Interviewer: The target is a DNA-binding transcriptional ArsR family regulator from Pseudonocardia.

Its sequence is: MSHPRQVVGWAAWFAVLGDPSRLMLLVLIARDGPISVSDLAAASGLKATTVSHSLRLLRVHDMVRTARDGHTVLYRSAPHPVTDLLDRVLTPAGPAHEDAAPR

The starting nanobody is: QVQLVESGGGLVQAGGSLRLSCAASGFTGSLLRVYWYRQAPGKEREWVAAIGSRTGITRYADSVKGRFTISRDNAKNTVYLQMNSLKPEDTAVYYCNVDELGPDLTSNEYWGQGTQVTVSA

Predicted starting complex, target first:
């Protein structure tokens, strides 16, 4: 069960999380998804092009998927050990995703 | 086996209301989210609403905000879509969609058969 292959897989996934921009986007998608690139850019403070490039990497790693609202492409969490972990860690004890002071 | 069964569709006049249900069974892994999608004739399937399985956080497409409400009944393992102030453009087949991370860490996606909603002018 806990074989070297599993450790290598988790290490690769943590490397994806080790980038602050990608981690921020995964967290925002876990809380607020499905969400557009423009809304992610606004929430994260990143340029839309930077958001788009990061999302492409997250899609390659099967951590996010797309959905549509009319002509708008939205991003949502995909079922993945990393996104499941984030979902568990981010689950509030009560209603708690309200916008707060500094991020 | 995994089953998703939608119900509650029908014919309603504009301005009316319907409540859709999605009864879920047979899941053995972690459920991340439950979604409602819809597909009108000649159009691509589009997302309508989502609810987090653990968080309970709800999200809505812009076209339905303020009119539709997604909710969950934990005792019945059922997700609902309350649709108020219905418009002819809401006419579509509505689908329940669930993402599962299986116990073997396999990413699985399940869809119901759909339920027809028709809104007459």
């Amino acid at each position: 069960m806990s074989h070297p292959r599993q450790v290598v897989g988790w290490a690769a996934w943590f490397a994806v999380l080790g980038d602050p921009s990608r981690l921020m986007l995964l967290v925002l998608i876990a809380r607020d998804g499905p969400i557009s690139v423009s809304d992610l850019a606004a929430a994260s403070g990143l340029k839309a092009t930077t958001v788009s490039h990061s999302l492409r990497l997250l899609r390659v790693h099967d951590m996010v998927r797309t959905a549509r609202d009319g002509h708008t492409v939205l991003y949502r969490s995909a079922p993945h050990p990393v996104t499941d972990l984030l979902d568990r860690v981010l689950t509030p004890a009560g209603p708690a995703h309200e916008d707060a002071a500094p991020r | 086996q995994v089953q998703l069964v939608e119900s509650g569709g029908g014919l309603v006049q504009a301005g009316g209301s319907l409540r859709l249900s999605c009864a879920a069974s047979g899941f053995t892994g972690s459920l991340l989210r439950v979604y409602w999608y819809r597909q009108a004739p000649g159009k691509e399937r589009e997302w309508v609403a989502a609810i987090g399985s653990r968080t309970g956080i709800t999200r809505y497409a812009d076209s339905v905000k303020g009119r539709f409400t997604i909710s969950r009944d934990n005792a019945k393992n059922t997700v609902y879509l309350q649709m108020n102030s219905l418009k002819p453009e809401d006419t579509a087949v509505y689908y329940c969609n669930v993402d599962e991370l299986g116990p073997d860490l396999t990413s699985n996606e399940y869809w119901g058969q759909g339920t027809q909603v028709t809104v007459s002018a």

Designer: All structures and binding effects here are computed, not measured, and may be mistaken.

Interviewer: Numbering each chain sequentially, we begin with p.Tyr35Arg in the binder's CDR1. The tyrosine rests against target Pro34 and Arg76, hydrogen-bonding to the latter. What happens?

Designer: Predicted binding is much weaker, with no reliable pose. A positive charge beside target Arg76 is probably unwelcome.

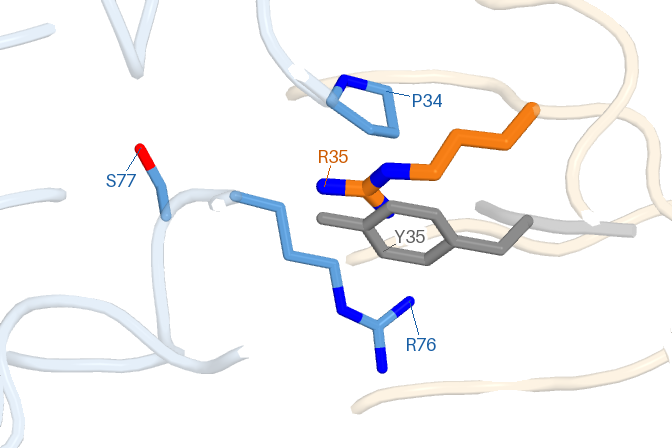
p.Tyr35Arg, with the old side chain gray, the new one orange, and target Pro34, Arg76 and Ser77 blue. The close-ups each come from a single predicted structure, whose polar contacts are dashed; some don't hold up in repeat predictions, and the text doesn't count them.

Interviewer: And p.Arg59Glu/p.Asn97Gly/p.Asp99Leu? Binder Arg59 hydrogen-bonds to the target backbone at Asp32 and Pro34. Binder Asn97 hydrogen-bonds to target Arg76, and binder Asp99 salt-bridges target Arg65 and Arg76.

Designer: Predicted affinity decreases sharply. No dependable pose emerges, and no single change can be blamed.

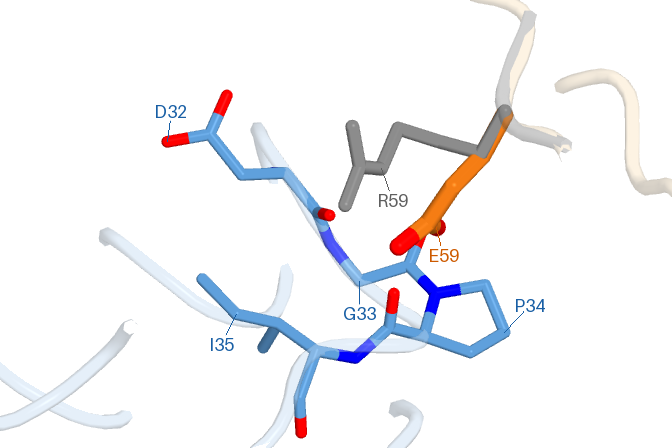
p.Arg59Glu, overlaid on the earlier pose, with target Asp32 through Ile35.

Interviewer: What about p.Asp99Gly alone? Besides its salt bridges, this CDR3 aspartate touches target Pro79.

Designer: Predicted binding is far weaker, and the pose is uncertain. Removing the side chain may leave a gap or loosen the loop.

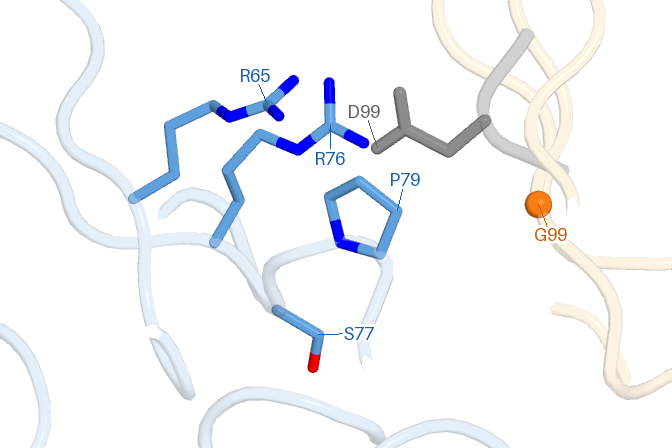
p.Asp99Gly with target Arg65, Arg76 and Pro79.

Interviewer: How does p.Ile57Arg fare? This CDR2 isoleucine grazes target Arg31 and His97.

Designer: Predicted affinity increases, making this the baseline. The arginine lies against target Arg31 despite their like charges, and some contacts elsewhere disappear, so the gain has no clear explanation.

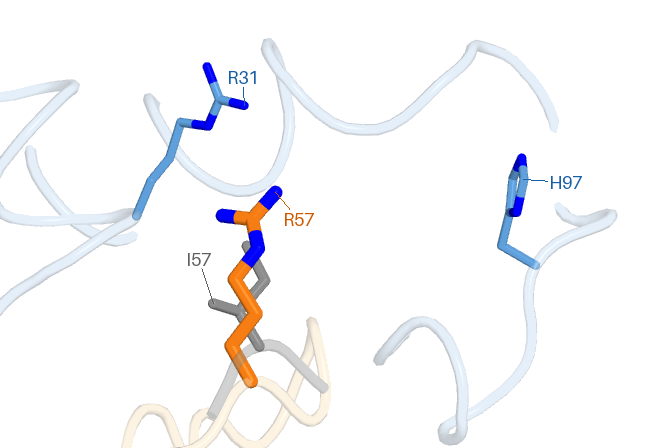
p.Ile57Arg with target Arg31 and His97.

Interviewer: And p.Glu109Ser, where the CDR3 glutamate salt-bridges target Arg65?

Designer: Predicted binding is essentially unchanged, so the baseline stays. Serine hydrogen-bonds to the same arginine, which may compensate.

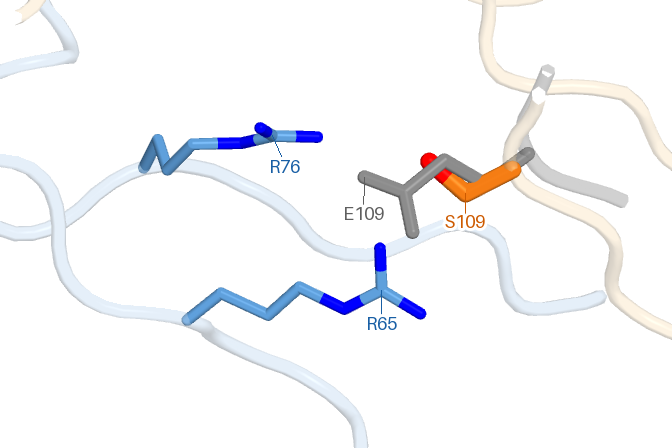
p.Glu109Ser with target Arg65 and Arg76.

Interviewer: The next step is p.Leu32Phe/p.Glu100Asp/p.Glu109Arg. The leucine contacts target Pro79 and Asp84, binder Glu100 brushes that proline, and binder Glu109 pairs with target Arg65.

Designer: Predicted affinity decreases greatly, leaving no trustworthy pose. Arginine facing target Arg65 could be repelled, though its effect isn't isolated.

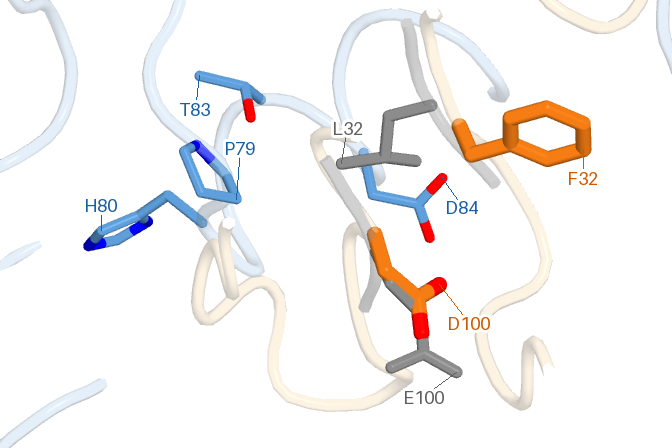
p.Leu32Phe/p.Glu100Asp, overlaid on the earlier pose, with target Pro79, Thr83 and Asp84.

Interviewer: What does p.Ser107Val do? This CDR3 serine sits against target Pro79 and hydrogen-bonds to its backbone.

Designer: It weakens predicted binding. Valine touches target Pro79, His80 and Pro81, while binder Leu32 loses contact with Pro79. A branched side chain may crowd this spot.

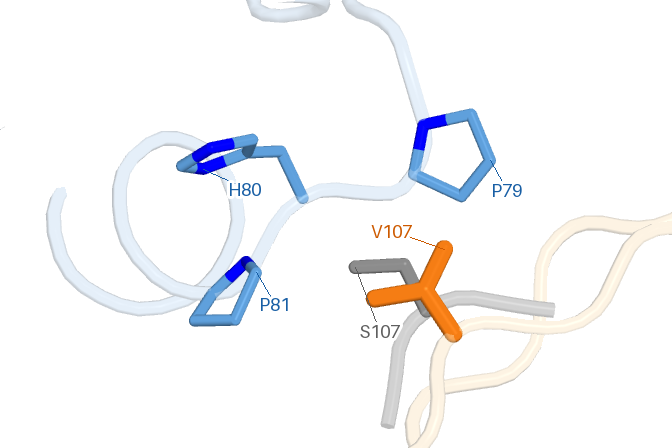
p.Ser107Val with target Pro79, His80 and Pro81.

Interviewer: And p.Tyr35His, replacing the ring that meets target Pro34 and Arg76?

Designer: Predicted binding is much weaker. Histidine still hydrogen-bonds to target Arg76 but misses Pro34, and binder Asn97 loses its bond to that arginine. A hydrogen bond alone apparently cannot replace tyrosine's fit.

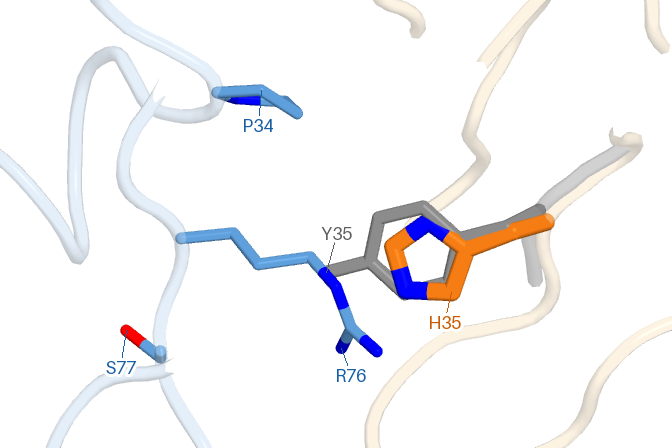
p.Tyr35His with target Pro34, Arg76 and Ser77.

Interviewer: What about p.Ser107Gly, at the serine bonded to target Pro79?

Designer: Predicted binding is stronger, and glycine joins the baseline. It only skims that proline, but binder Asp99 gains a salt bridge to target Arg65, and binder Leu101 reaches target His80. Given the valine result, less bulk may help CDR3 settle.

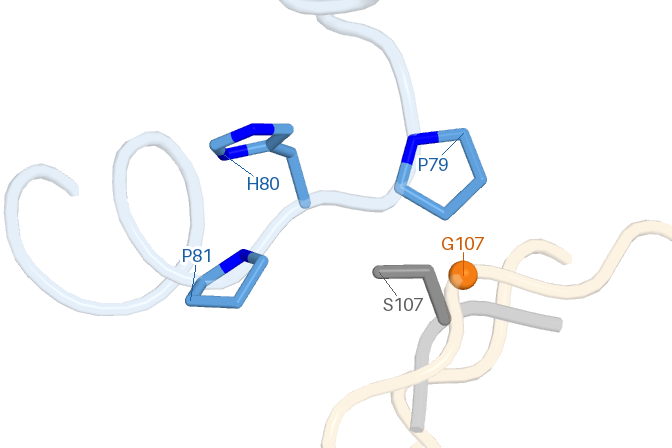
p.Ser107Gly with target Pro79, His80 and Pro81.

Interviewer: Then comes p.Tyr35Gly, again at the tyrosine against target Pro34 and Arg76.

Designer: Predicted affinity decreases. Glycine makes no lasting contact, and binder Tyr37 loses target Ala67. Lost packing is the likely cost, though the contacts don't establish why glycine is less harmful than histidine.

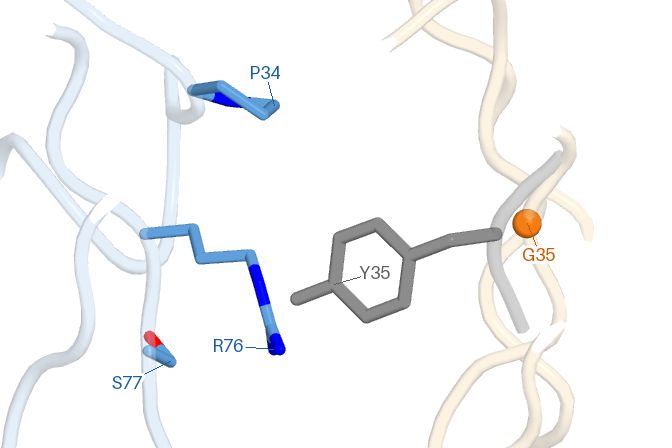
p.Tyr35Gly with target Pro34, Arg76 and Ser77.

Interviewer: How about p.Leu101Phe/p.Leu105Ile/p.Glu109Arg, all in CDR3? The first leucine contacts target His80, Pro81 and Asp84, the second grazes target Trp10 and Pro81, and the glutamate pairs with target Arg65.

Designer: Predicted binding is far weaker, without a credible pose. Charge reversal at binder position 109 is again a suspect, but again it comes with other changes.

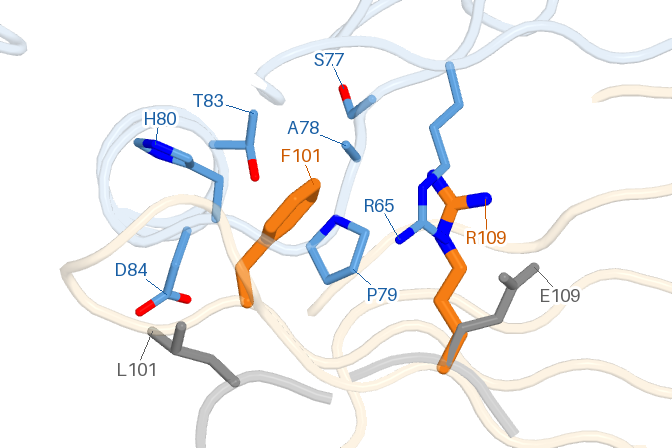
p.Leu101Phe/p.Glu109Arg, overlaid on the earlier pose, with target Arg65, His80 and Asp84.

Interviewer: And p.Leu32Phe by itself, where the CDR1 leucine touches target Pro79 and Asp84?

Designer: There is a decrease in predicted affinity. The ring contacts target Ser77, Ala78, Pro79 and Thr83, while binder Glu109 switches from target Arg65 to Arg76. The extra bulk may shift the interface.

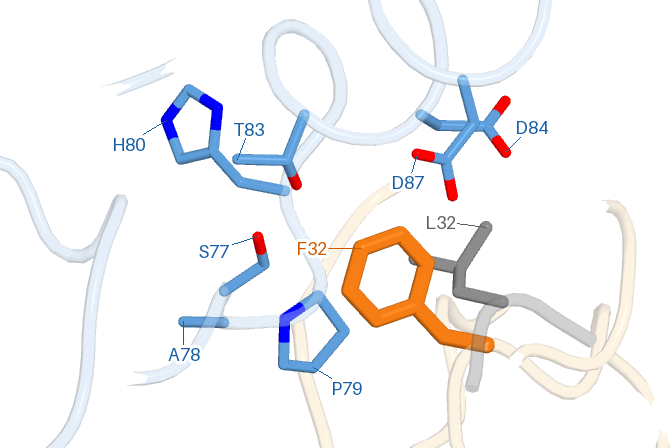
p.Leu32Phe with target Ser77, Ala78, Pro79 and Thr83.

Interviewer: What follows from p.Gly52Arg/p.Thr55Ser/p.Asp99Leu? In CDR2, the glycine has no stable contact and the threonine brushes target Asp87 and Thr91. The aspartate bridges target Arg65 and Arg76.

Designer: Predicted affinity increases, and all three enter the baseline. Binder Arg52 hydrogen-bonds to the backbone of target Ala30, Arg31 and Gly33 and lies against Asp32. The serine meets target Thr91, the leucine covers target Ala78 and Pro79, and binder Glu109 adds a salt bridge to target Arg76.

Arginine plausibly suits the exposed carbonyls at a helix end, and leucine, unlike glycine, may replace aspartate's charge pairing with packing. No change can take sole credit.

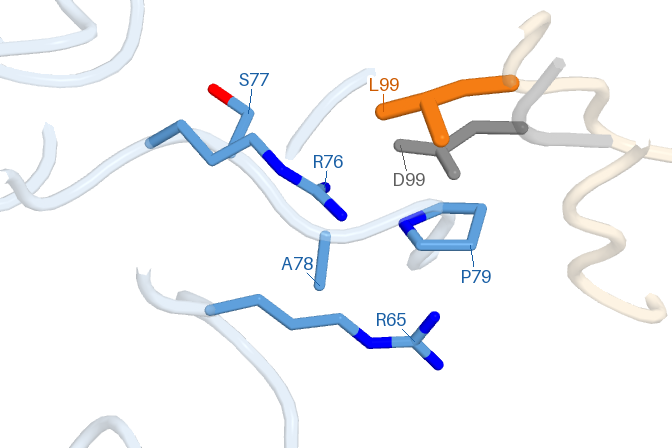
p.Asp99Leu with target Arg65, Arg76, Ala78 and Pro79.

Interviewer: Next is p.Arg33His. This CDR1 arginine hydrogen-bonds to target Ser77 and the Ala30 backbone, and salt-bridges target Asp87.

Designer: Predicted binding becomes much weaker. Histidine scarcely reaches target Ser77 and Asp87, probably lacking the length and charge to hold those partners.

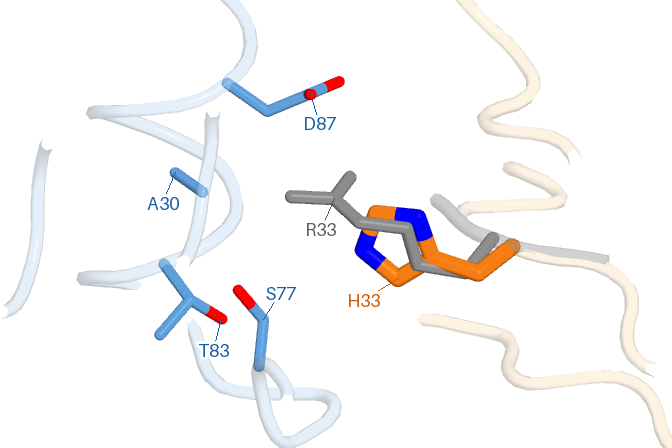
p.Arg33His with target Ala30, Ser77 and Asp87.

Interviewer: And p.Ser55Arg/p.Glu100Asp/p.Asn108Asp? The serine rests on target Thr91, while the other two skim target Pro79.

Designer: A large decrease in predicted affinity follows. The arginine only grazes target Pro92, both aspartates stay peripheral, and binder Leu32 loses target Thr83 and Asp84. Bulk at binder position 55 may contribute.

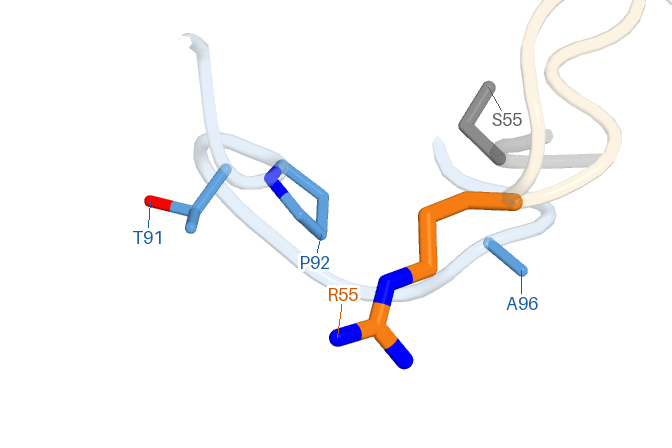
p.Ser55Arg with target Thr91, Pro92 and Ala96.

Interviewer: What about p.Leu101Phe alone? The leucine now sits against target Pro81 and Asp84.

Designer: Predicted binding is weaker. The ring adds target Pro79, His80 and Thr83, but binder Arg52 loses its packing with target Asp32. Accommodating the ring may compromise the fit elsewhere.

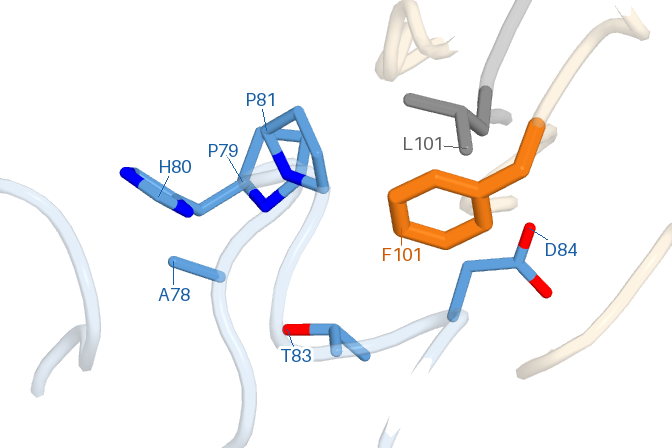
p.Leu101Phe with target Pro79, His80, Pro81 and Asp84.

Interviewer: How does p.Ser55Leu go, at the serine touching target Thr91?

Designer: Predicted affinity decreases steeply. Leucine keeps that contact, but packing is lost between binder Arg52 and target Asp32, and between binder Ala61 and target Asp69. The larger side chain may displace CDR2.

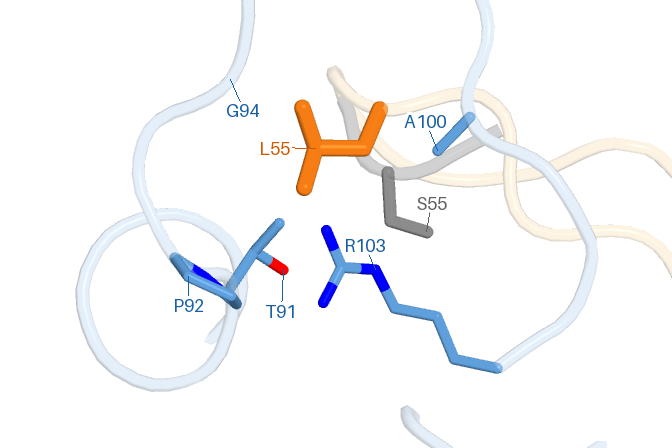
p.Ser55Leu with target Thr91, Pro92 and Gly94.

Interviewer: And p.Leu32Phe/p.Tyr35Ser/p.Arg54Tyr? The leucine contacts target Thr83 and Asp84, and the tyrosine target Pro34 and Arg76. The arginine lies along target Asp87, Arg88, Thr91 and Ala93, hydrogen-bonding to Thr91's backbone.

Designer: Predicted binding is far weaker, and no reliable pose forms. Earlier steps make the first two changes suspects, while the third's effect is unknown.

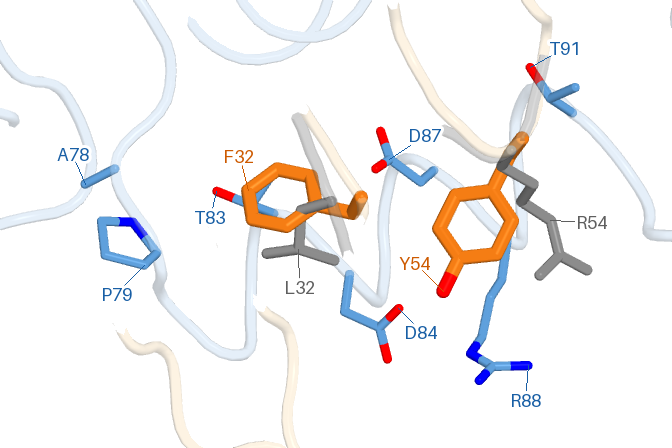
p.Leu32Phe/p.Arg54Tyr, overlaid on the earlier pose, with target Thr83, Asp84, Asp87 and Arg88.

Interviewer: What does p.Glu100Leu do, where the glutamate just brushes target Pro79?

Designer: Predicted affinity holds about level, and the baseline stays. Leucine's contact is equally faint, suggesting this side chain contributes little.

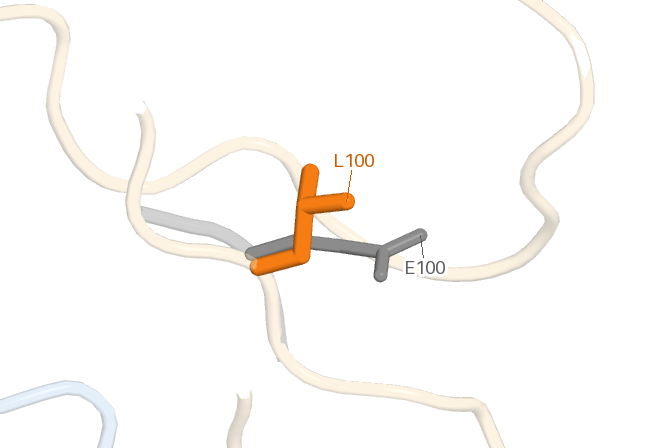
p.Glu100Leu, with no target residue close enough to draw.

Interviewer: Which design is best overall?

Designer: The one carrying p.Gly52Arg/p.Thr55Ser/p.Ile57Arg/p.Asp99Leu/p.Ser107Gly. Its predicted binding is far stronger than the starting nanobody's, and its interface is modelled with confidence.

Its sequence is: QVQLVESGGGLVQAGGSLRLSCAASGFTGSLLRVYWYRQAPGKEREWVAAIRSRSGRTRYADSVKGRFTISRDNAKNTVYLQMNSLKPEDTAVYYCNVLELGPDLTGNEYWGQGTQVTVSA

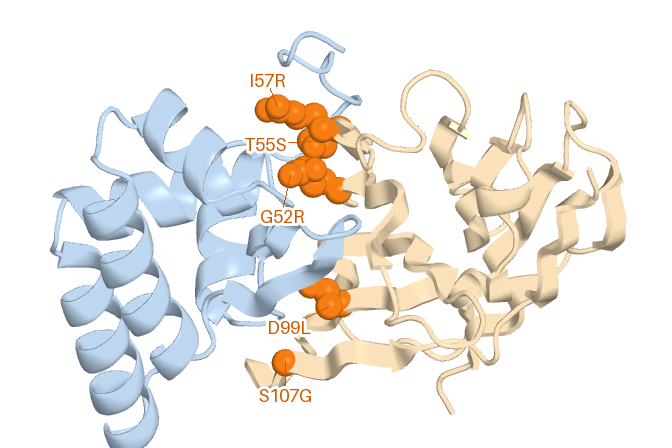
The final complex, with the target pale blue, the binder pale orange and the changed side chains as orange spheres.

Interviewer: So what does this target want from a binder?

Designer: The predictions favor arginines around target Ala30 to Pro34. Binder Arg33, Arg52 and Arg59 hydrogen-bond to that backbone, and binder Arg57 ends up paired with target Asp32. Target Arg65 and Arg76 suit binder Glu109, although serine is tolerated there in an earlier baseline.

They also favor binder Tyr35 against target Pro34 and Arg76, and leucines at binder positions 32, 99 and 101 along target Ala78 to Asp84. The binder's framework contributes Tyr37 at target Arg76, plus Glu44 and Trp47 at target Arg68, though no step tests these. Small residues suit binder positions 55 and 107.

On the binder, the predictions argue against replacing Tyr35, shortening Arg33 to histidine, glycine at 99, phenylalanine at 32 or 101, bulk at 55 or 107, and probably a positive charge at 109. A larger side chain can touch more of this target and still weaken predicted binding.